The target is a mannose-type phosphotransferase system IIA component from Negativicutes.

Target sequence: MIGIVITGHGQFATGLSSAVEMIAGKSINVAAVDFGLECSTDELSRQLKQAVNSFENCDKVLFLTDLLGGSPFRCSVLAGSEIAESKVIAGTNLAMALEVVLSRECDNLEQLMEMAITAGKNGVQSYAYVGKCKKHTSTGI

Starting nanobody, numbered sequentially along the chain: QVQLVESGGGLVQVGGSLRLSCVVSGSISDLYVQGWYRQAPGKRREMVADILIAGHLFYAGSVKGRFTISRDNAKKTSYLQMNNVKPEDTGVYYCRLRSKGSYWGQGTQVTVSS

The predicted pose of the binder on its target:
């Protein structure tokens, strides 16, 4: 089974996990690890290892982190180096986290990572208003 | 209560086409993932195609370019269009819907004959 670790600055992880839980319900083998103001990188690393060790029947782990190159990202890479199969994603948003939790039964870590990145990128949109304004530039108005 | 019923399975010749349907009954939330899985004899169940929460489509590498997933929200029905089928596509095909609950259909048999 694929375990999921969400980690980031402040309450990024618990905040995202609360939204995921509201929409997708509670799930086993999903952990949220905050990098709070009073948390050292050593303590963060310890908590990430504890989260992974708490997973039941998981031989694969996907880490969802906030900023590329930040402490949650770096500590996740280090924690993942001790796992036979692990991946780390930065730039996590709610669409990515939801897709991961709902789709991890595919039991293919590379595929799940591709689905996660796709969902995250496509979840970032702005409203695009497409009117018929180009007809008005033609002369009739 | 959500229920899923597959139909459209059967015998199809190599290189042929088949269209599977999955009718959803009951109340569906606005936010869900919906897809198709298959199980070949002696193998584990695998994902074939998925409609992600935002409506984007995702396909297993083995079927990309040959299969198309779609849905008709008015009819509460999803479809798997299977084109250019191969012997390895033989198996039981299950539709799935996930939100707070995880729901499966009964499965429909697809057999690709040479």
């Amino acid at each position: 089974m694929i375990g999921i670790v969400i980690t980031g600055h402040g309450q990024f992880a618990t905040g995202l996990s609360s939204a995921v839980e509201m929409i997708a319900g509670k799930s086993i083998n999903v952990a949220a690890v905050d990098f709070g103001l009073e948390c050292s990188t050593d303590e963060l690393s310890r908590q990430l290892k504890q989260a992974v060790n708490s997973f039941e029947n998981c031989d694969k782990v996907l880490f969802l982190t906030d900023l590329l190159g930040g402490s949650p990202f770096r500590c996740s890479v280090l924690a993942g180096s001790e796992i036979a199969e692990s991946k780390v994603i930065a730039g996590t948003n709610l669409a990515m986290a939801l897709e991961v939790v709902l789709s991890r039964e595919c039991d293919n870590l590379e595929q799940l990572m591709e689905m996660a990145i796709t969902a995250g990128k496509n979840g970032v949109q702005s409203y695009a208003y497409v009117g018929k304004c180009k007809k008005h530039t033609s002369t009739g108005i | 209560q959500v229920q899923l019923v597959e139909s459209g399975g059967g015998l199809v010749q190599v290189g042929g086409s088949l269209r599977l349907s999955c009718v959803v009954s009951g109340s569906i939330s606005d936010l869900y993932v919906q897809g198709w899985y298959r199980q070949a004899p002696g193998k584990r169940r695998e994902m074939v195609a998925d409609i992600l929460i935002a409506g984007h489509l995702f396909y297993a590498g083995s079927v990309k370019g040959r299969f198309t997933i779609s849905r008709d929200n008015a009819k509460k029905t999803s479809y798997l269009q299977m084109n250019n089928v191969k012997p390895e596509d033989t198996g039981v095909y299950y539709c799935r819907l996930r939100s707070k609950g995880s729901y499966w259909g009964q499965g429909t048999q697809v057999t690709v004959s040479s």

All structures and binding outcomes here are computed predictions, not measurements.

The first variant has asparagine in place of the binder's His56 and proline in place of Ser99. His56, in CDR2, hydrogen-bonds to and rests against target Asn122, while Ser99, in CDR3, only grazes target Ala24 and Leu102. The pair is predicted to be damaging, and no reliable pose emerges. A shorter side chain may miss Asn122, or proline may distort CDR3.

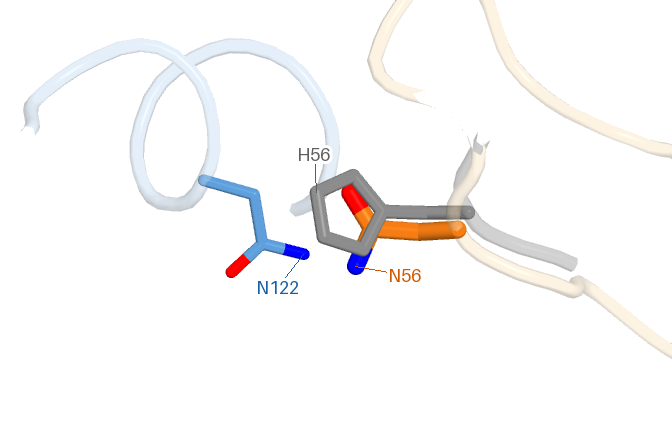
Asparagine in place of His56 beside target Asn122, with the old side chain gray, the new one orange and target residues blue. Dashes in these pictures mark polar contacts in a single prediction; only those that persist from model to model count as bonds in the text.

Arginine goes in place of the binder's Leu52, a CDR2 residue lying against target Glu99. This swap is predicted to be damaging and leaves the binding mode uncertain. Although arginine could pair with glutamate, the spot may need leucine's compact, nonpolar shape.

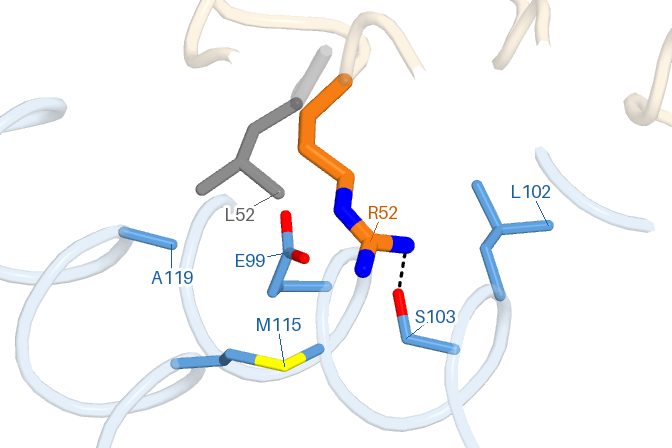
Arginine in place of Leu52, with target Glu99, Leu102 and Met115.

Threonine in place of the binder's Ile53 comes with tyrosine in place of Arg98. Ile53, in CDR2, brushes target Leu98, Glu99 and Leu102. Arg98, in CDR3, leans on target Leu102 and hydrogen-bonds to its backbone. The combination is predicted to be very damaging, with no convincing complex. Tyrosine may fail to reproduce arginine's reach to the backbone, though either swap could contribute.

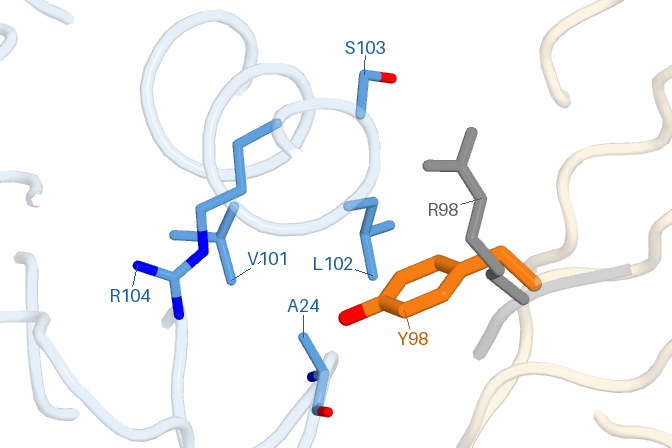
Tyrosine in place of Arg98, overlaid on the parent's pose near target Val101, Leu102 and Ser103.

Another variant carries asparagine in place of the binder's Leu52 and leucine in place of Arg98, changing the residues that meet target Glu99 and Leu102. It is predicted to be severely damaging, and the nanobody finds no settled position. Asparagine offers less nonpolar surface and leucine's side chain cannot hydrogen-bond, so both contacts may suffer.

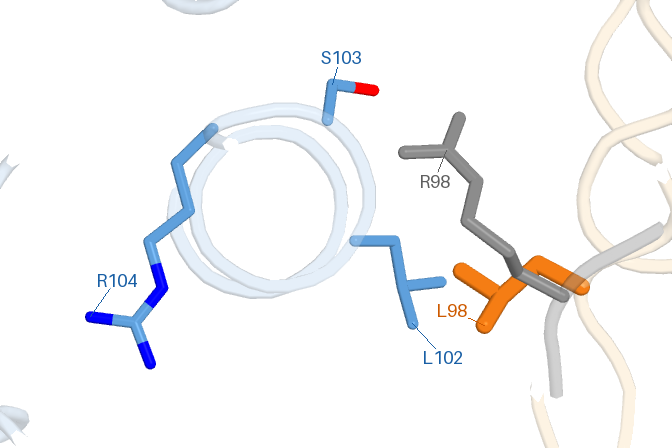
Leucine in place of Arg98, overlaid on the parent's pose near target Leu102, Ser103 and Arg104.

Methionine in place of the binder's Leu52 is paired with asparagine in place of Ile53. Both old residues touch target Glu99, Ile53 only lightly. The result is predicted to be highly damaging, without a dependable pose. This part of CDR2 may need branched hydrophobic side chains, but the two effects cannot be separated.

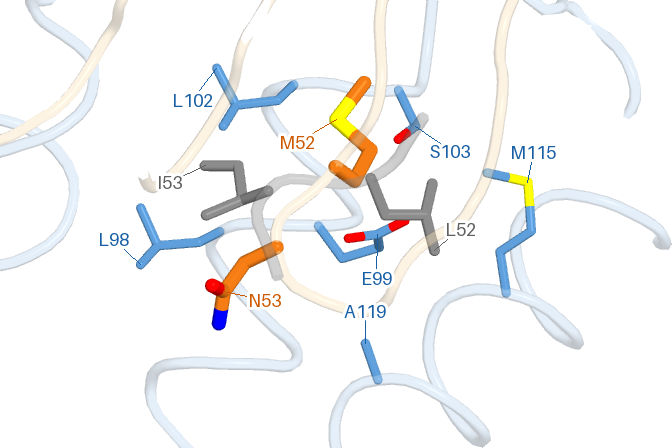
Methionine and asparagine in place of Leu52 and Ile53, with target Leu98, Glu99 and Met115.

Proline in place of the binder's Ile53 and alanine in place of Ser99 alter two residues that just skim target Leu102 and its surroundings. Together they are predicted to be very damaging, and the docking becomes uncertain. Such light contacts do not explain the loss; proline may bend CDR2 out of shape.

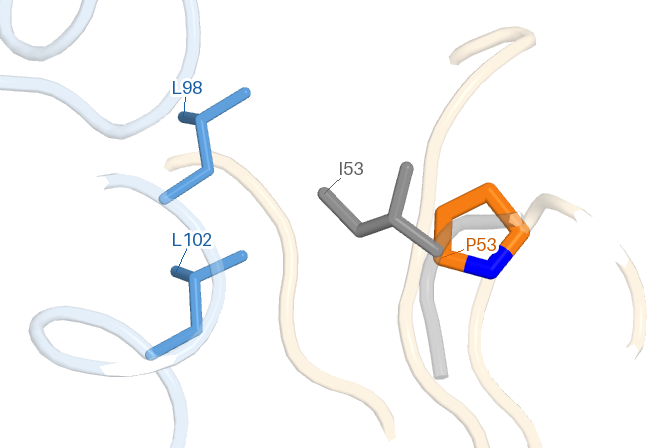
Proline in place of Ile53, overlaid on the parent's pose near target Leu98 and Leu102.

Leucine goes in place of the binder's Phe58, whose CDR2 ring covers helical target residues Glu114 and Met115. The prediction is that this is damaging, with no clear binding mode. Leucine is still hydrophobic, so the ring's size or flatness probably matters.

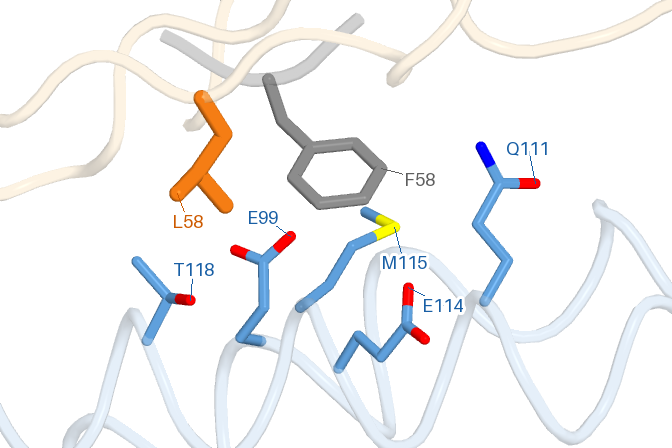
Leucine in place of Phe58, with target Glu114, Met115 and Thr118.

Valine in place of the binder's Leu31 accompanies lysine in place of Leu52. Leu31, in CDR1, contacts target Ile23, and Leu52 contacts target Glu99. The variant is predicted to be damaging and has no trustworthy pose. Valine may fall short of Ile23, and lysine may share arginine's apparent poor fit at position 52.

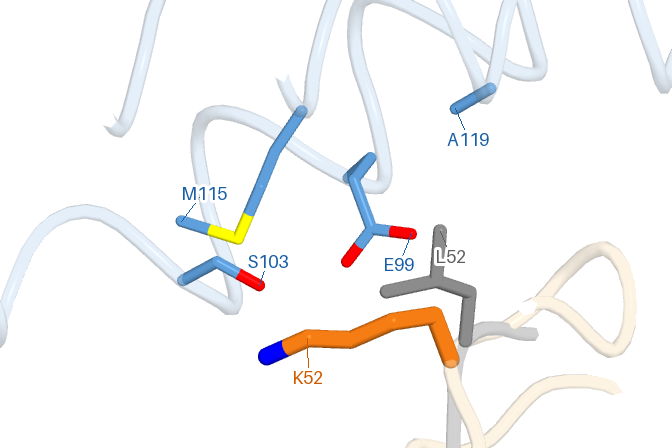
Lysine in place of Leu52, with target Glu99, Met115 and Ala119.

Tyrosine in place of the binder's Leu52 puts a ring where leucine meets target Glu99. On its own, this is predicted to be severely damaging, and the complex is left unresolved. The space probably fits leucine too closely to take a bulky ring.

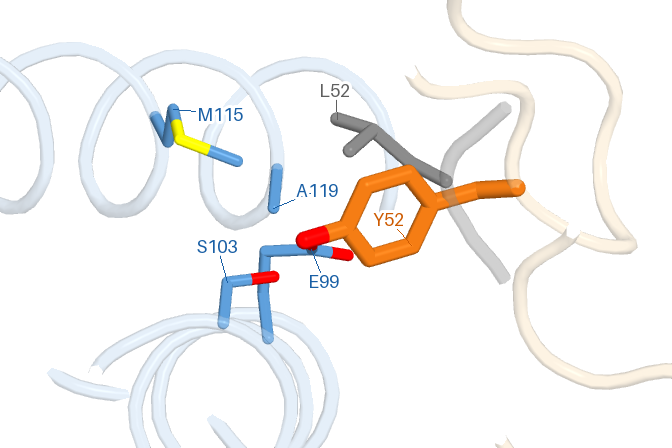
Tyrosine in place of Leu52, overlaid on the parent's pose near target Glu99, Met115 and Ala119.

Glutamate in place of the binder's His56 is combined with leucine in place of Ser102. His56 hydrogen-bonds to target Asn122, whereas Ser102, in CDR3, has no consistent partner. The pair is predicted to be advantageous, and the variant becomes the parent sequence. Glu56 keeps the Asn122 bond and also lies against target Thr118, while the binder's new Leu102 meets target Glu105.

Elsewhere, framework Tyr37 gains a hydrogen bond to the backbone of target Cys106, binder Ile53 settles against target Glu99, and binder Asp50 no longer sits close to that glutamate's like charge. Broader contact and less repulsion plausibly explain the gain, which cannot be assigned to either swap alone.

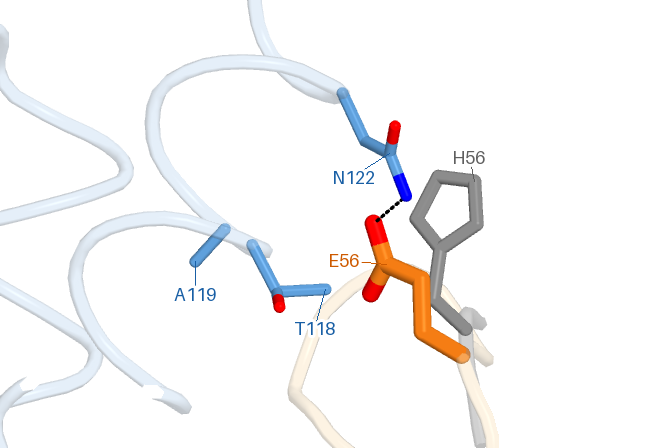
Glutamate in place of His56, with target Thr118, Ala119 and Asn122.

In the new parent sequence, glutamate goes in place of Val33, a CDR1 residue touching target Leu102. This is predicted to be highly damaging, and no credible pose remains. A larger, charged side chain probably suits this snug hydrophobic contact poorly, especially with target Glu99 nearby.

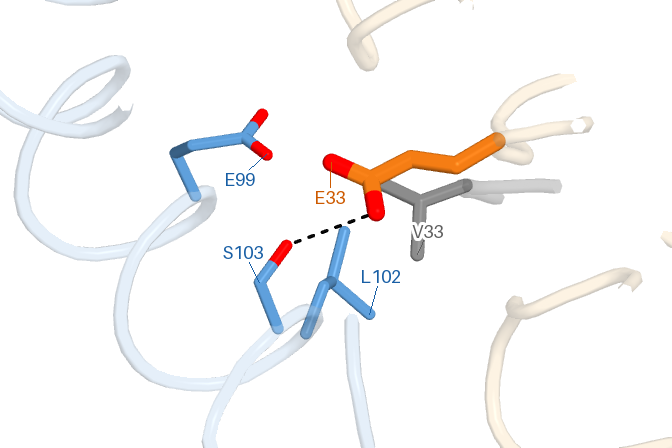
Glutamate in place of Val33, with target Glu99, Leu102 and Ser103.

Methionine goes in place of both the binder's Val33, which contacts target Leu102, and Lys100, which reaches from CDR3 to target Ile23 and Ala24. The double swap is predicted to be very damaging, leaving the nanobody's placement unclear. Crowding at position 33 is one possible cause, though losing the lysine may also matter.

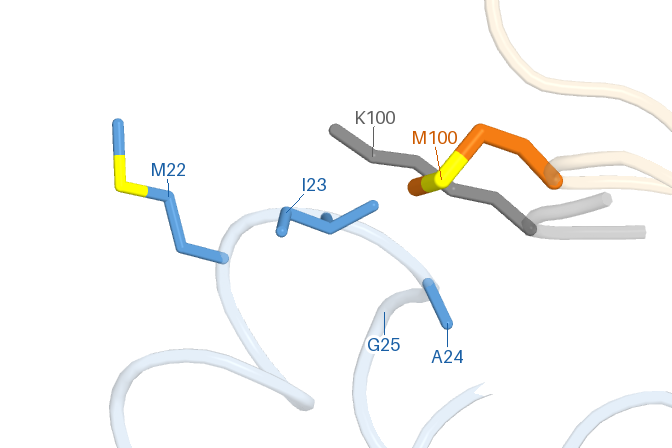
Methionine in place of Lys100, with target Met22, Ile23 and Ala24.

Leucine goes in place of the binder's Ala54, a CDR2 residue with no lasting target contact. The swap is predicted to be strongly advantageous and is carried forward in the parent sequence. Leu54 reaches target Ala95, although binder Ile53 loses its contact with target Leu98. The longer side chain probably buries nonpolar surface that alanine leaves uncovered.

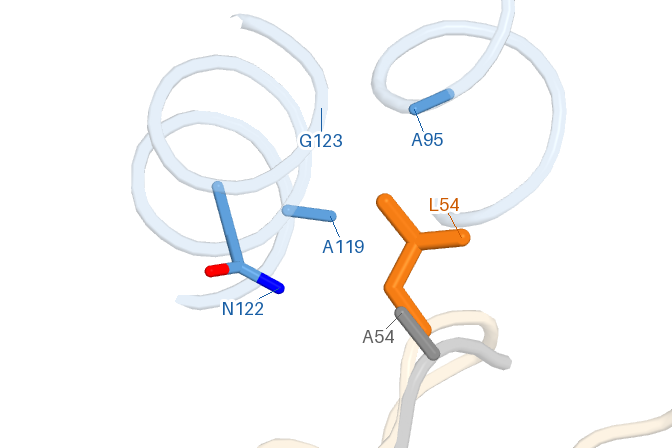
Leucine in place of Ala54, with target Ala95, Ala119 and Asn122.

Serine in place of the binder's Phe58 removes the ring lying over target Glu114 and Met115. The change is predicted to be damaging. Ser58 still touches Met115 but misses Glu114, and binder Leu54 loses target Ala95. The ring may therefore help seat the rest of CDR2.

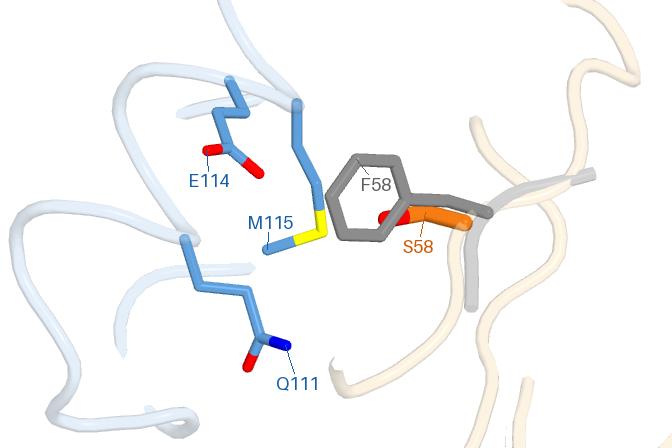
Serine in place of Phe58, with target Gln111, Glu114 and Met115.

Threonine is tried alone in place of the binder's Ile53, which now rests on target Glu99 and hydrogen-bonds to it through the binder backbone. This variant is predicted to be damaging. Thr53 keeps that bond and adds another to Glu99, but the close packing disappears, as does the contact between binder Leu54 and target Ala95. An extra polar bond apparently does not repay the lost nonpolar fit.

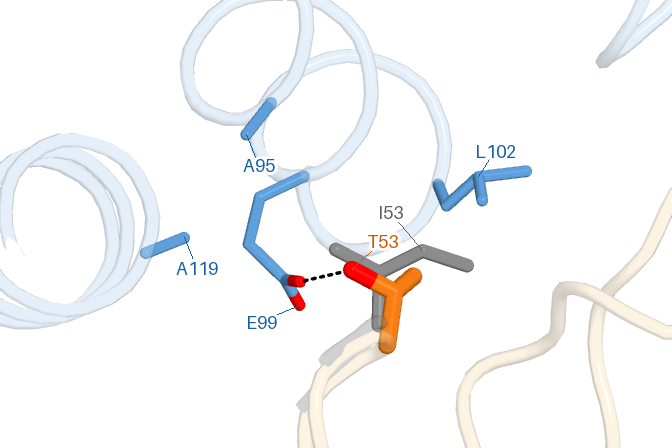
Threonine in place of Ile53, with target Ala95, Glu99 and Leu102.

Leucine in place of the binder's Val33 enlarges the side chain facing target Leu102. It is predicted to be damaging. Leu33 still touches that residue, so the contacts do not explain the loss. Every replacement tried here is larger than valine, which suggests limited room.

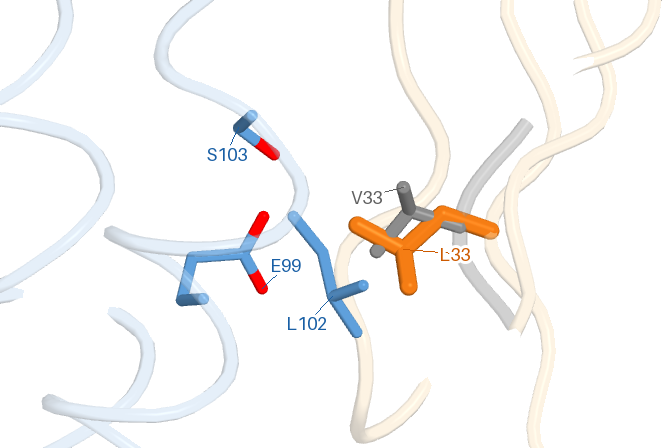
Leucine in place of Val33, with target Glu99, Leu102 and Ser103.

Glutamine in place of the binder's Phe58 comes with valine in place of Arg98. The old residues lie against target Glu114 and Met115 and against target Leu102, respectively. The pair is predicted to be severely damaging, with no well-defined pose. Losing the ring fits the other results at position 58, and the short valine may add to the harm.

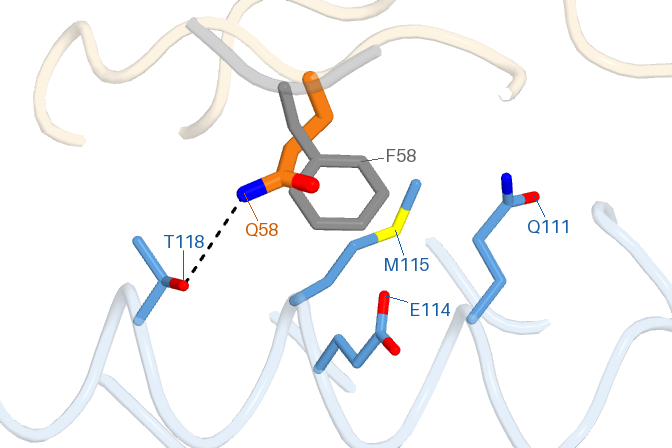
Glutamine in place of Phe58, with target Glu114, Met115 and Thr118.

The best design has leucine in place of Ala54, glutamate in place of His56 and leucine in place of Ser102. It is predicted to be strongly advantageous relative to the start, though its modelled interface is only moderately certain.

Final sequence: QVQLVESGGGLVQVGGSLRLSCVVSGSISDLYVQGWYRQAPGKRREMVADILILGELFYAGSVKGRFTISRDNAKKTSYLQMNNVKPEDTGVYYCRLRSKGLYWGQGTQVTVSS

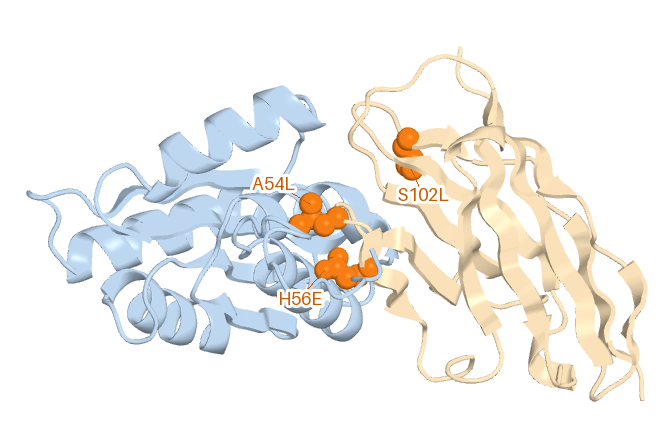
The whole final complex, with the target pale blue, the binder pale orange and the changed side chains as orange spheres.

On this largely helical surface, the predictions favor a close-fitting, mostly hydrophobic CDR2. Binder Leu52 covers target Glu99, Met115 and Thr118, Ile53 rests on Glu99, Leu54 reaches Ala95, and the ring of Phe58 spans Glu114 and Met115. Target Leu102 is best met by the binder's small Val33 and long Arg98, although Arg98 is never changed alone. Binder Leu31 and Lys100 cover target Ile23.

The favored design also has polar anchors: binder Glu56 bonds to target Asn122, Tyr37 to the Cys106 backbone, and Arg44 to Asp107 through a salt bridge. Binder Arg96 bonds to the target's Leu102 backbone and forms a salt bridge with Glu105, which the binder's Leu102 also touches. The predictions argue against positive charge or a ring at binder position 52, larger side chains at 33, losing the ring at 58, and trading the nonpolar fit at 53 for a hydrogen bond.